Target: polymerase beta nucleotidyltransferase domain-containing protein from uncultured Candidatus Thioglobus sp.

Target sequence: MRISPEMRQYFKSACQNVEDKAFLFGSRANDSKRGGDIDVFILSNKHYDSDTVRTIRAKFMQKFGWQKLDLINWTFDEKNTFKDLVMDEAIEL

Starting nanobody, numbered sequentially rather than by an antibody scheme: EVQLVESGGGLVQAGESLRLSCAASGSTSSISVWGWYRQPPGKQREGVAAIFSGGSTNYAESVKGRFAISKANAKNTVYLQMNSLRPEDTAVYYCKVGQNGKEYWGQGTQVTVSS

Computed backbone of the complex, before any changes:
Amino acid sequence: MRISPEMRQYFKSACQNVEDKAFLFGSRANDSKRGGDIDVFILSNKHYDSDTVRTIRAKFMQKFGWQKLDLINWTFDEKNTFKDLVMDEAIEL
Amino acid sequence: EVQLVESGGGLVQAGESLRLSCAASGSTSSISVWGWYRQPPGKQREGVAAIFSGGSTNYAESVKGRFAISKANAKNTVYLQMNSLRPEDTAVYYCKVGQNGKEYWGQGTQVTVSS
């Protein structure tokens, strides 16, 4: 791990629904990274609209400064090759 | 497709407890997560609690320590134990499940907490 407790809590609180889960990925596949290389996905029953995802990204940058952030929303049930690859190494926040 | 029926709502005084039930029928084999939501008078629907098929749970901050979600696997039924109820817990309570990118909701059950 990974990211600060404050960032961890930010992504947990950014989930739009009580059942949604946030995960960290990418940093596990590389050596520890510094700066803005943060990879997060959120699982939900339905896809968030684009305005919601944009707002989560914008508020993150406002609170923590400009950083590389990969923020992806997937549904629990969707089939996606990239999702399948990262799920084994993802860490639930 | 899943059908959900909530029950157990009613009128109680502040400080009392209620237990809600949500019974599922239909194509229930692929449900991985169950949620409870509520809609207070004049407000938008908000999330309350969730339980996953593996048993892990999530709660809204406003209900942590007072509400407990549980599941009876053999009955396809999820419960919400609501303790130390407050007037602000007054709402219609809904059960929700997600399946294949869709959501299914119950009809709701009214909970009213008087001061």
């Amino acid at each position: 791990m990974r990211i600060s407790p404050e960032m961890r809590q930010y992504f947990k609180s950014a989930c739009q629904n009580v059942e949604d889960k946030a995960f960290l990925f990418g940093s596990r596949a590389n050596d520890s990274k510094r700066g803005g290389d943060i990879d997060v996905f959120i699982l939900s029953n339905k896809h968030y609209d684009s305005d919601t995802v944009r707002t989560i990204r914008a508020k993150f940058m406002q609170k923590f400064g400009w950083q590389k952030l990969d923020l992806i929303n997937w549904t629990f049930d969707e089939k996606n090759t990239f999702k399948d690859l990262v799920m084994d190494e993802a860490i639930e926040l | 497709e899943v059908q959900l029926v909530e029950s157990g709502g009613g009128l109680v005084q502040a400080g009392e407890s209620l237990r809600l039930s949500c019974a599922a029928s239909g194509s229930t084999s692929s449900i991985s997560v169950w949620g409870w939501y509520r809609q207070p008078p004049g407000k938008q629907r908000e999330g309350v609690a969730a339980i996953f098929s593996g048993g892990s749970t999530n709660y809204a901050e406003s209900v942590k320590g007072r509400f407990a979600i549980s599941k009876a696997n053999a009955k396809n039924t999820v419960y919400l134990q609501m303790n130390s109820l407050r007037p602000e817990d007054t709402a219609v309570y809904y059960c929700k499940v997600g399946q294949n990118g869709k959501e299914y909701w119950g009809q709701g059950t009214q909970v009213t907490v008087s001061s």

Every structure and outcome here came from a computed prediction, and none from an assay.

## Round 1

S29G and S32R changed two serines in CDR1 of the starting design, neither in steady contact with the target. Computed binding went up, and the variant became the reference. G29 still made no lasting contact, while R32 lay against target F76 and formed a salt bridge with D77. Arginine's reach and positive charge probably suited this aromatic and acidic pair, though the two substitutions were not separated.

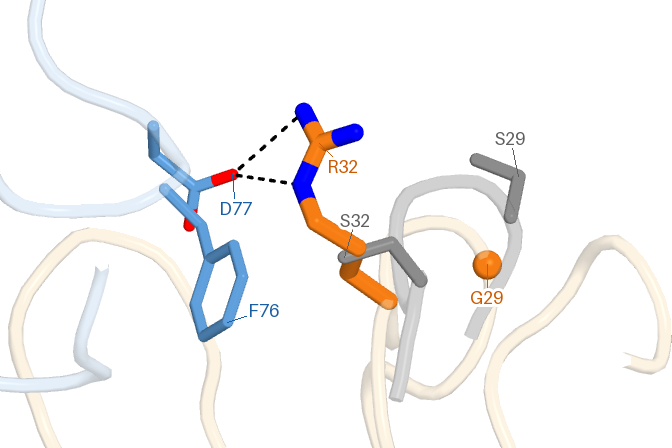
S32R and S29G with target F76 and D77, showing old side chains in gray, new ones in orange and target residues in blue. Dashes in these pictures mark polar contacts in a single prediction; the text counts only contacts that most of the models share.

## Round 2

G98L replaced a CDR3 glycine that only grazed target N45. Computed binding went down sharply, and the reference stayed. The variant could not be placed on the target with confidence. Leucine may have lacked room, or the loop may have needed a backbone shape that glycine adopts more easily.

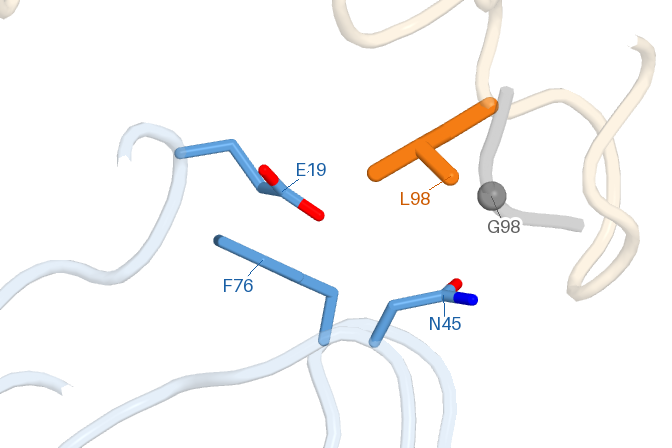
G98L with target E19, N45 and F76.

## Round 3

F52D replaced a CDR2 phenylalanine that rested against target E19, K21 and F76. Computed binding went up by a large margin, and the substitution was carried forward. D52 kept contact with K21 and formed a salt bridge with it, suggesting that this lysine was better served by an opposite charge than by a ring.

Nearby, binder V33 gained contact with target F76, and R32 hydrogen-bonded to the F76 backbone. Binder R32 lost its salt bridge to D77, and Y37 its hydrogen bond to the target's V18 backbone.

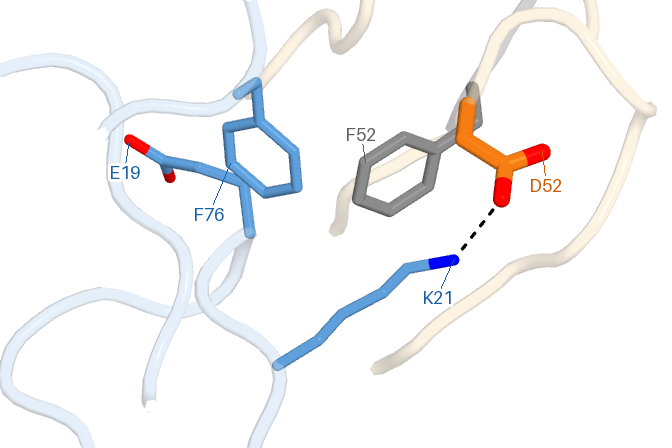
F52D with target E19, K21 and F76.

## Round 4

A50T changed a CDR2 alanine that sat against target V18 and E19, and G101Y a CDR3 glycine that lightly touched N45, K46, T75 and D77. The pair sent computed binding far down and was discarded. No reliable binding arrangement emerged. Either the branched threonine or the large tyrosine ring could have crowded the interface.

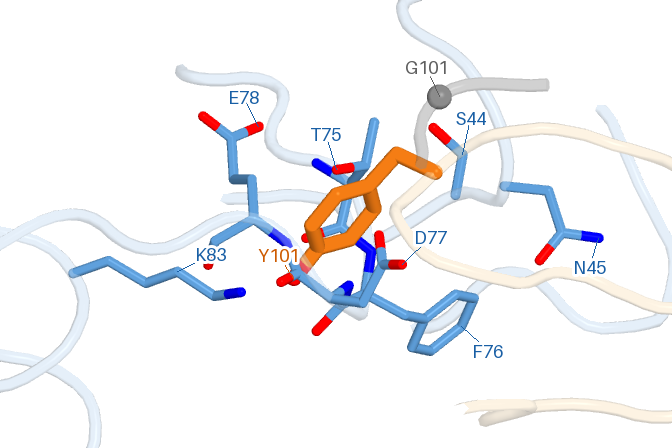
G101Y laid onto the reference pose, with target residues including N45, T75, F76 and D77.

## Round 5

D52F restored phenylalanine in place of the aspartate paired with target K21, while N100G changed a CDR3 residue whose backbone hydrogen-bonded to D77. Computed binding went down steeply, leaving the reference in place.

F52 returned to target E19, K21 and F76, and G100 kept the backbone bond. Binder R32 regained its salt bridge to D77, and E103 gained a hydrogen bond to target N45. Given round 3, losing the K21 salt bridge was the likelier cause, although the glycine may have contributed.

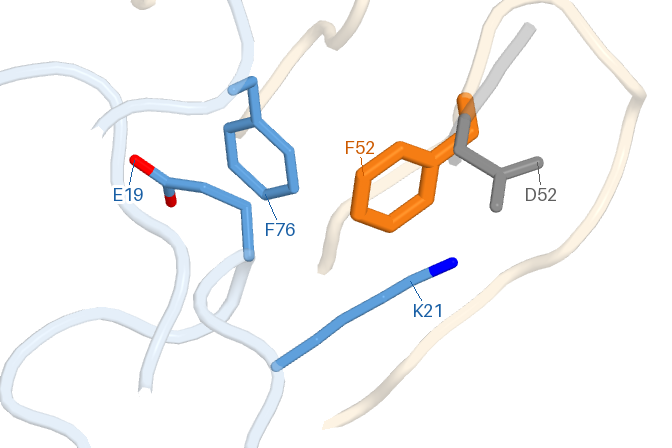
D52F with target E19, K21 and F76.

## Round 6

A50F put a ring where alanine met target V18 and E19, and G98N added a polar side chain at the glycine near N45. Computed binding went down heavily, and neither was kept. The variant had no dependable pose. Round 2 made position 98 a suspect, but the bulk of phenylalanine could also have interfered.

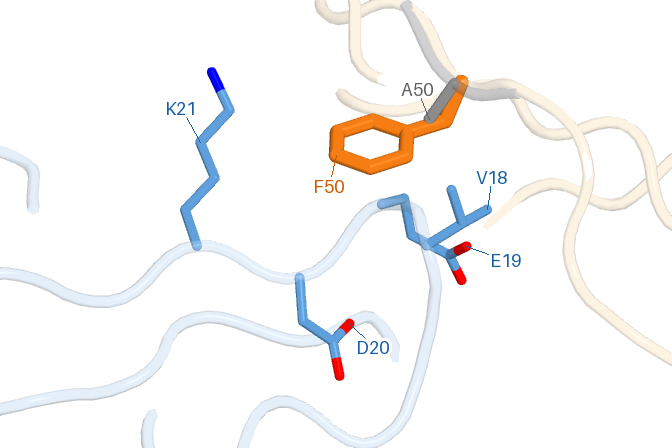
A50F laid onto the reference pose, with target V18, E19, D20 and K21.

## Round 7

A50R and G98D put charges at the same two positions, the alanine against target V18 and E19 and the glycine skimming N45. The result was a large move down in computed binding, so the reference stood. The prediction did not settle on a complex. Arginine could in principle pair with target E19, but any such benefit was apparently outweighed by its size or by losing the glycine.

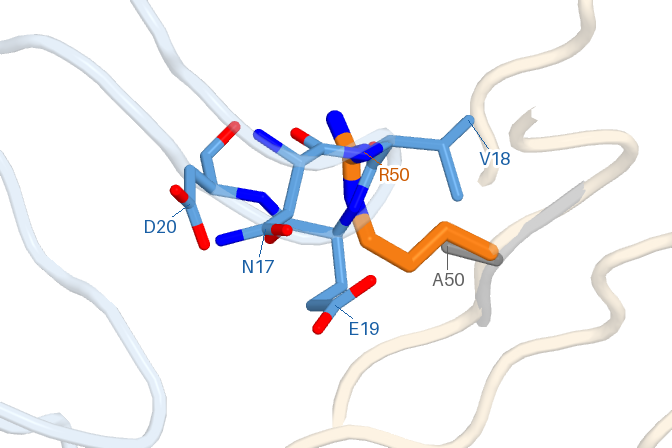
A50R laid onto the reference pose, with target N17, V18, E19 and D20.

## Round 8

G101D changed the CDR3 glycine that brushed target N45, K46, T75 and D77. Computed binding went up, making this the new reference, with S29G, S32R and F52D retained.

D101 nestled against target K46 and H47 and hydrogen-bonded to both the backbone and side chain of H47. Binder R32 also gained contact with D77. A short carboxylate is a good hydrogen-bond acceptor, and here it probably turned a loose approach into a defined anchor.

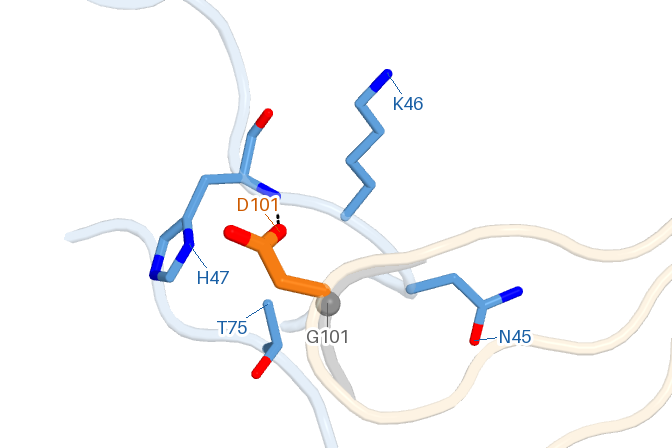
G101D with target N45, K46, H47 and T75.

## Round 9

A50G removed the methyl group facing target V18 and E19, and D101E lengthened the acid that touched K46 and bonded to H47. Together they moved computed binding down and were dropped.

G50 hardly reached V18 and E19. E101 kept both H47 hydrogen bonds but lost contact with K46, while binder S56 gained a hydrogen bond to target K21. Looser packing at either substituted position could explain the decline.

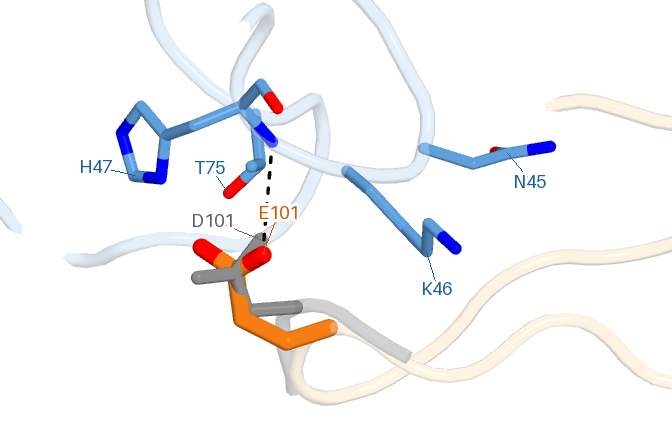
D101E with target N45, K46, H47 and T75.

## Round 10

Q99Y and N100S changed neighbors in CDR3, where the glutamine had slight contact with target D77 and the asparagine bonded to it through the backbone. Computed binding went down, and the reference was unchanged. Y99 remained marginal and S100 kept the backbone bond. Binder S30 lost a contact with D77, but the contacts offered little explanation otherwise.

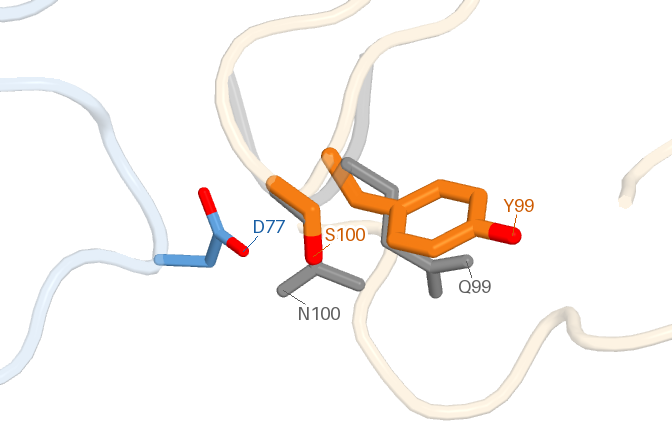
N100S and Q99Y with target D77.

## Round 11

S56D added an acid at a CDR2 serine just touching target K21, and D101Q removed the charge from the residue against K46 and H47. With both, computed binding went down, so neither was carried forward.

D56 formed a salt bridge with K21 but also came close to the negatively charged target E92. Q101 kept a hydrogen bond to the H47 side chain and touched T75, losing the H47 backbone bond and the K46 contact. Binder R32 lost contact with D77. Charge repulsion, the reduced anchoring or both may have outweighed the added salt bridge.

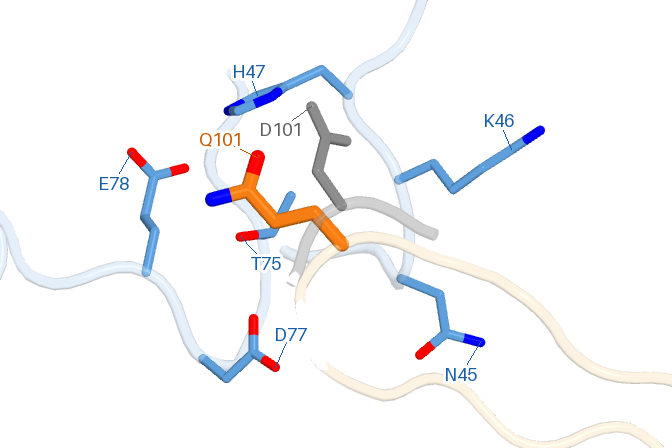
D101Q with target N45, K46, H47, T75, D77 and E78.

## Round 12

A50M lengthened the side chain against target V18 and E19, and N58G removed a CDR2 asparagine that hydrogen-bonded to the V18 backbone. Computed binding went down, and the variant was set aside.

M50 still lay against V18 and E19, so a longer, flexible side chain could fit there. G58 had no steady contact, and binder S30 gained a hydrogen bond to target D77. Losing the bond to V18 was a plausible cause, though it was not tested alone.

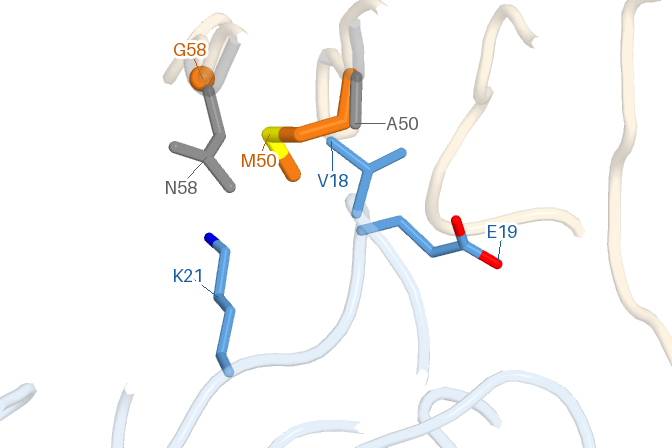
A50M and N58G with target V18, E19 and K21.

## Round 13

A50L and N100L placed leucines at the alanine facing target V18 and E19 and the asparagine whose backbone bonded to D77. Computed binding went far down, and the reference held. No trustworthy pose was found. Branched leucine may have fitted position 50 less easily than methionine, or a hydrophobic residue may have disturbed the polar tip of CDR3.

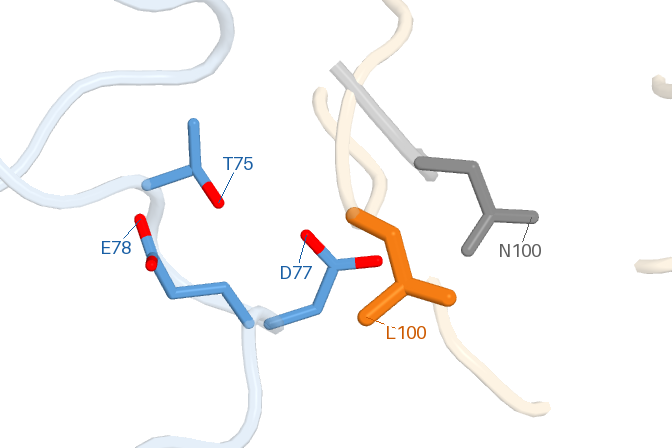
N100L laid onto the reference pose, with target T75, D77 and E78.

## Round 14

G98S added a small side chain at the glycine bordering target N45. Computed binding went down sharply, and glycine was retained.

S98 only brushed target E19 and N45, but contacts changed around it. Binder S30 and R32 lost packing against D77, although R32 gained a salt bridge to it, and V33 lost contact with target F76. Binder D101 made a backbone hydrogen bond to D77, with the two negative charges now close together. Since even serine was costly, the loop probably depended on glycine's backbone freedom or lack of a side chain.

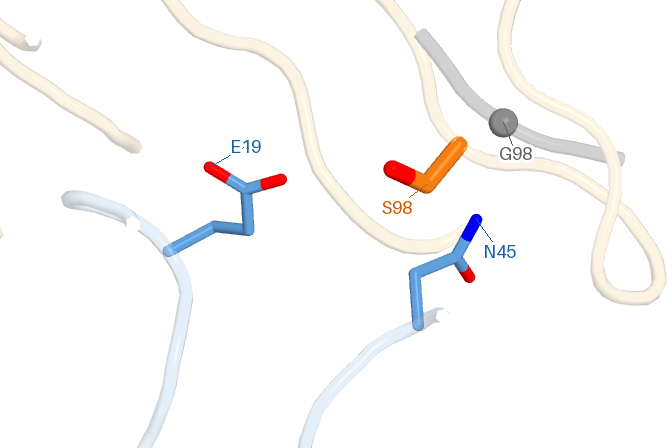
G98S with target E19 and N45, with the old binder laid onto the new pose.

## Round 15

K96Q neutralized the CDR3 lysine that formed a salt bridge with target E19. Computed binding went a long way down, and the substitution was discarded. The nanobody adopted a different pose, with Q96 hydrogen-bonded to the backbone and side chain of target T81. The lysine had probably fixed the orientation, and may also have offset the repulsion between target E19 and binder E103.

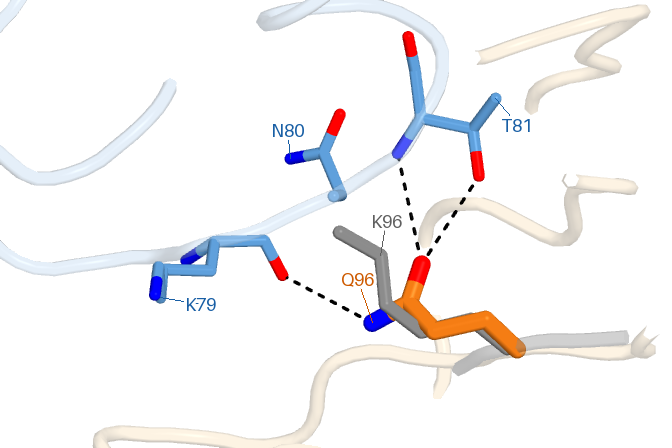
K96Q with target K79, N80 and T81, with the old binder laid onto the new pose.

## Round 16

R32T and V33P changed two CDR1 residues, the arginine lying against target F76 and D77 and the valine against E19 and F76. Computed binding went down markedly, and the reference remained.

The pose shifted, and T32 made no steady contact, while P33 still touched E19 and F76. Binder S30 lost contact with target D77, and D101 its packing against H47. Proline may have distorted the backbone, though the threonine could share the blame.

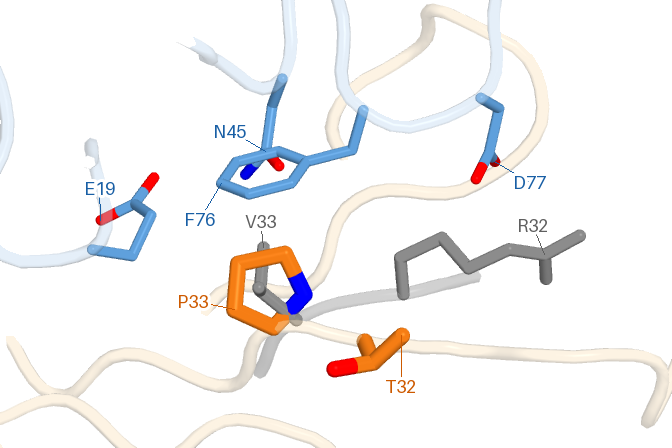
V33P and R32T with target E19, N45, F76 and D77.

## Round 17

R32A shortened the arginine resting on target F76 and D77. Computed binding stayed about level, and the reference kept its arginine. A32 still touched F76, although neither it nor binder S30 now packed against D77. Arginine's charge and length therefore seemed dispensable in this design. That pointed toward proline as the problem in round 16, without clearing threonine.

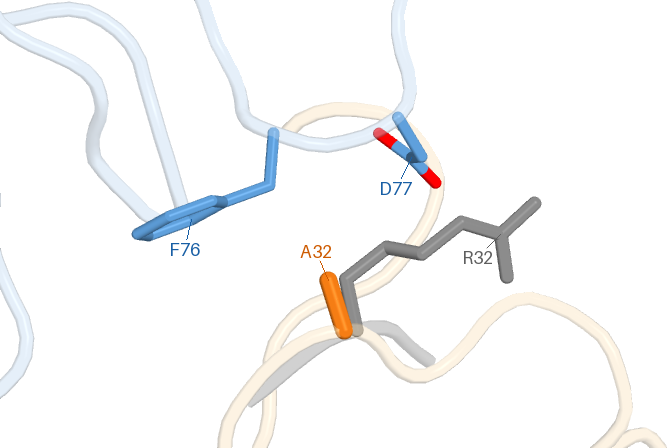
R32A with target F76 and D77.

## Round 18

K96H put histidine in place of the lysine paired with target E19. Computed binding went down steeply, and lysine was kept.

The pose moved, leaving H96 in faint contact with target K79, N80 and T81. Binder R32, D52 and D101 lost their packing against D77, K21 and K46, respectively. Histidine is shorter and mostly uncharged at neutral pH, so, like glutamine, it probably could not replace the salt bridge.

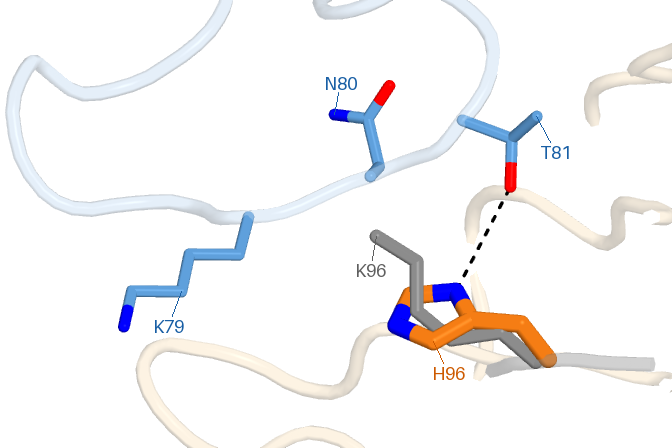
K96H with target K79, N80 and T81, with the old binder laid onto the new pose.

## What the predictions favor

The best design was the round 8 reference, carrying S29G, S32R, F52D and G101D. Its computed binding was far above that of the start, and its interface was predicted with confidence.

Final sequence: EVQLVESGGGLVQAGESLRLSCAASGSTGSIRVWGWYRQPPGKQREGVAAIDSGGSTNYAESVKGRFAISKANAKNTVYLQMNSLRPEDTAVYYCKVGQNDKEYWGQGTQVTVSS

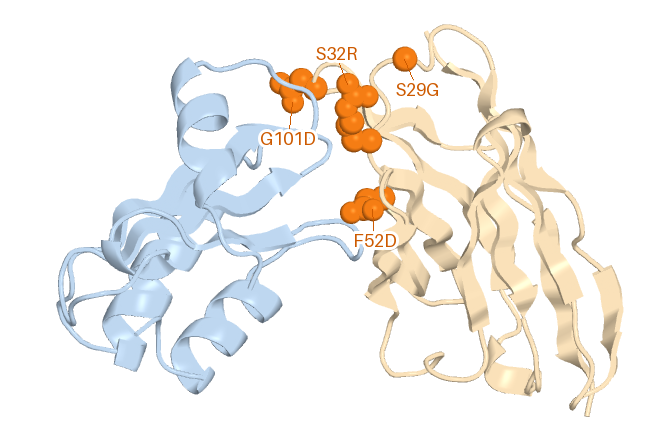
The final complex, with the target pale blue, the binder pale orange and side chains that differ from the start as orange spheres.

The predictions favored three polar anchors on the binder: lysine at 96 for target E19, aspartate at 52 for K21, and aspartate at 101 for K46 and H47. Each was supported by a single substitution. Glycine at 98 was also strongly favored despite making almost no contact.

Around these, binder V33, Y37 and A50 covered target V18, E19 and F76, with Y37 hydrogen-bonding to E19. Binder N58 bonded to the target's V18 backbone, and the binder's N100 backbone to D77. Position 32 touched F76 and did about as well with alanine as with arginine. Alanine was the safest choice at 50, although every alternative came with a second substitution.

The clearest things to avoid were a side chain at 98, loss of the positive charge at 96, and phenylalanine in place of aspartate at 52. Evidence from paired substitutions also argued, less firmly, against proline at 33, glycine at 58, longer side chains at 101, and an acid at 56 near target E92.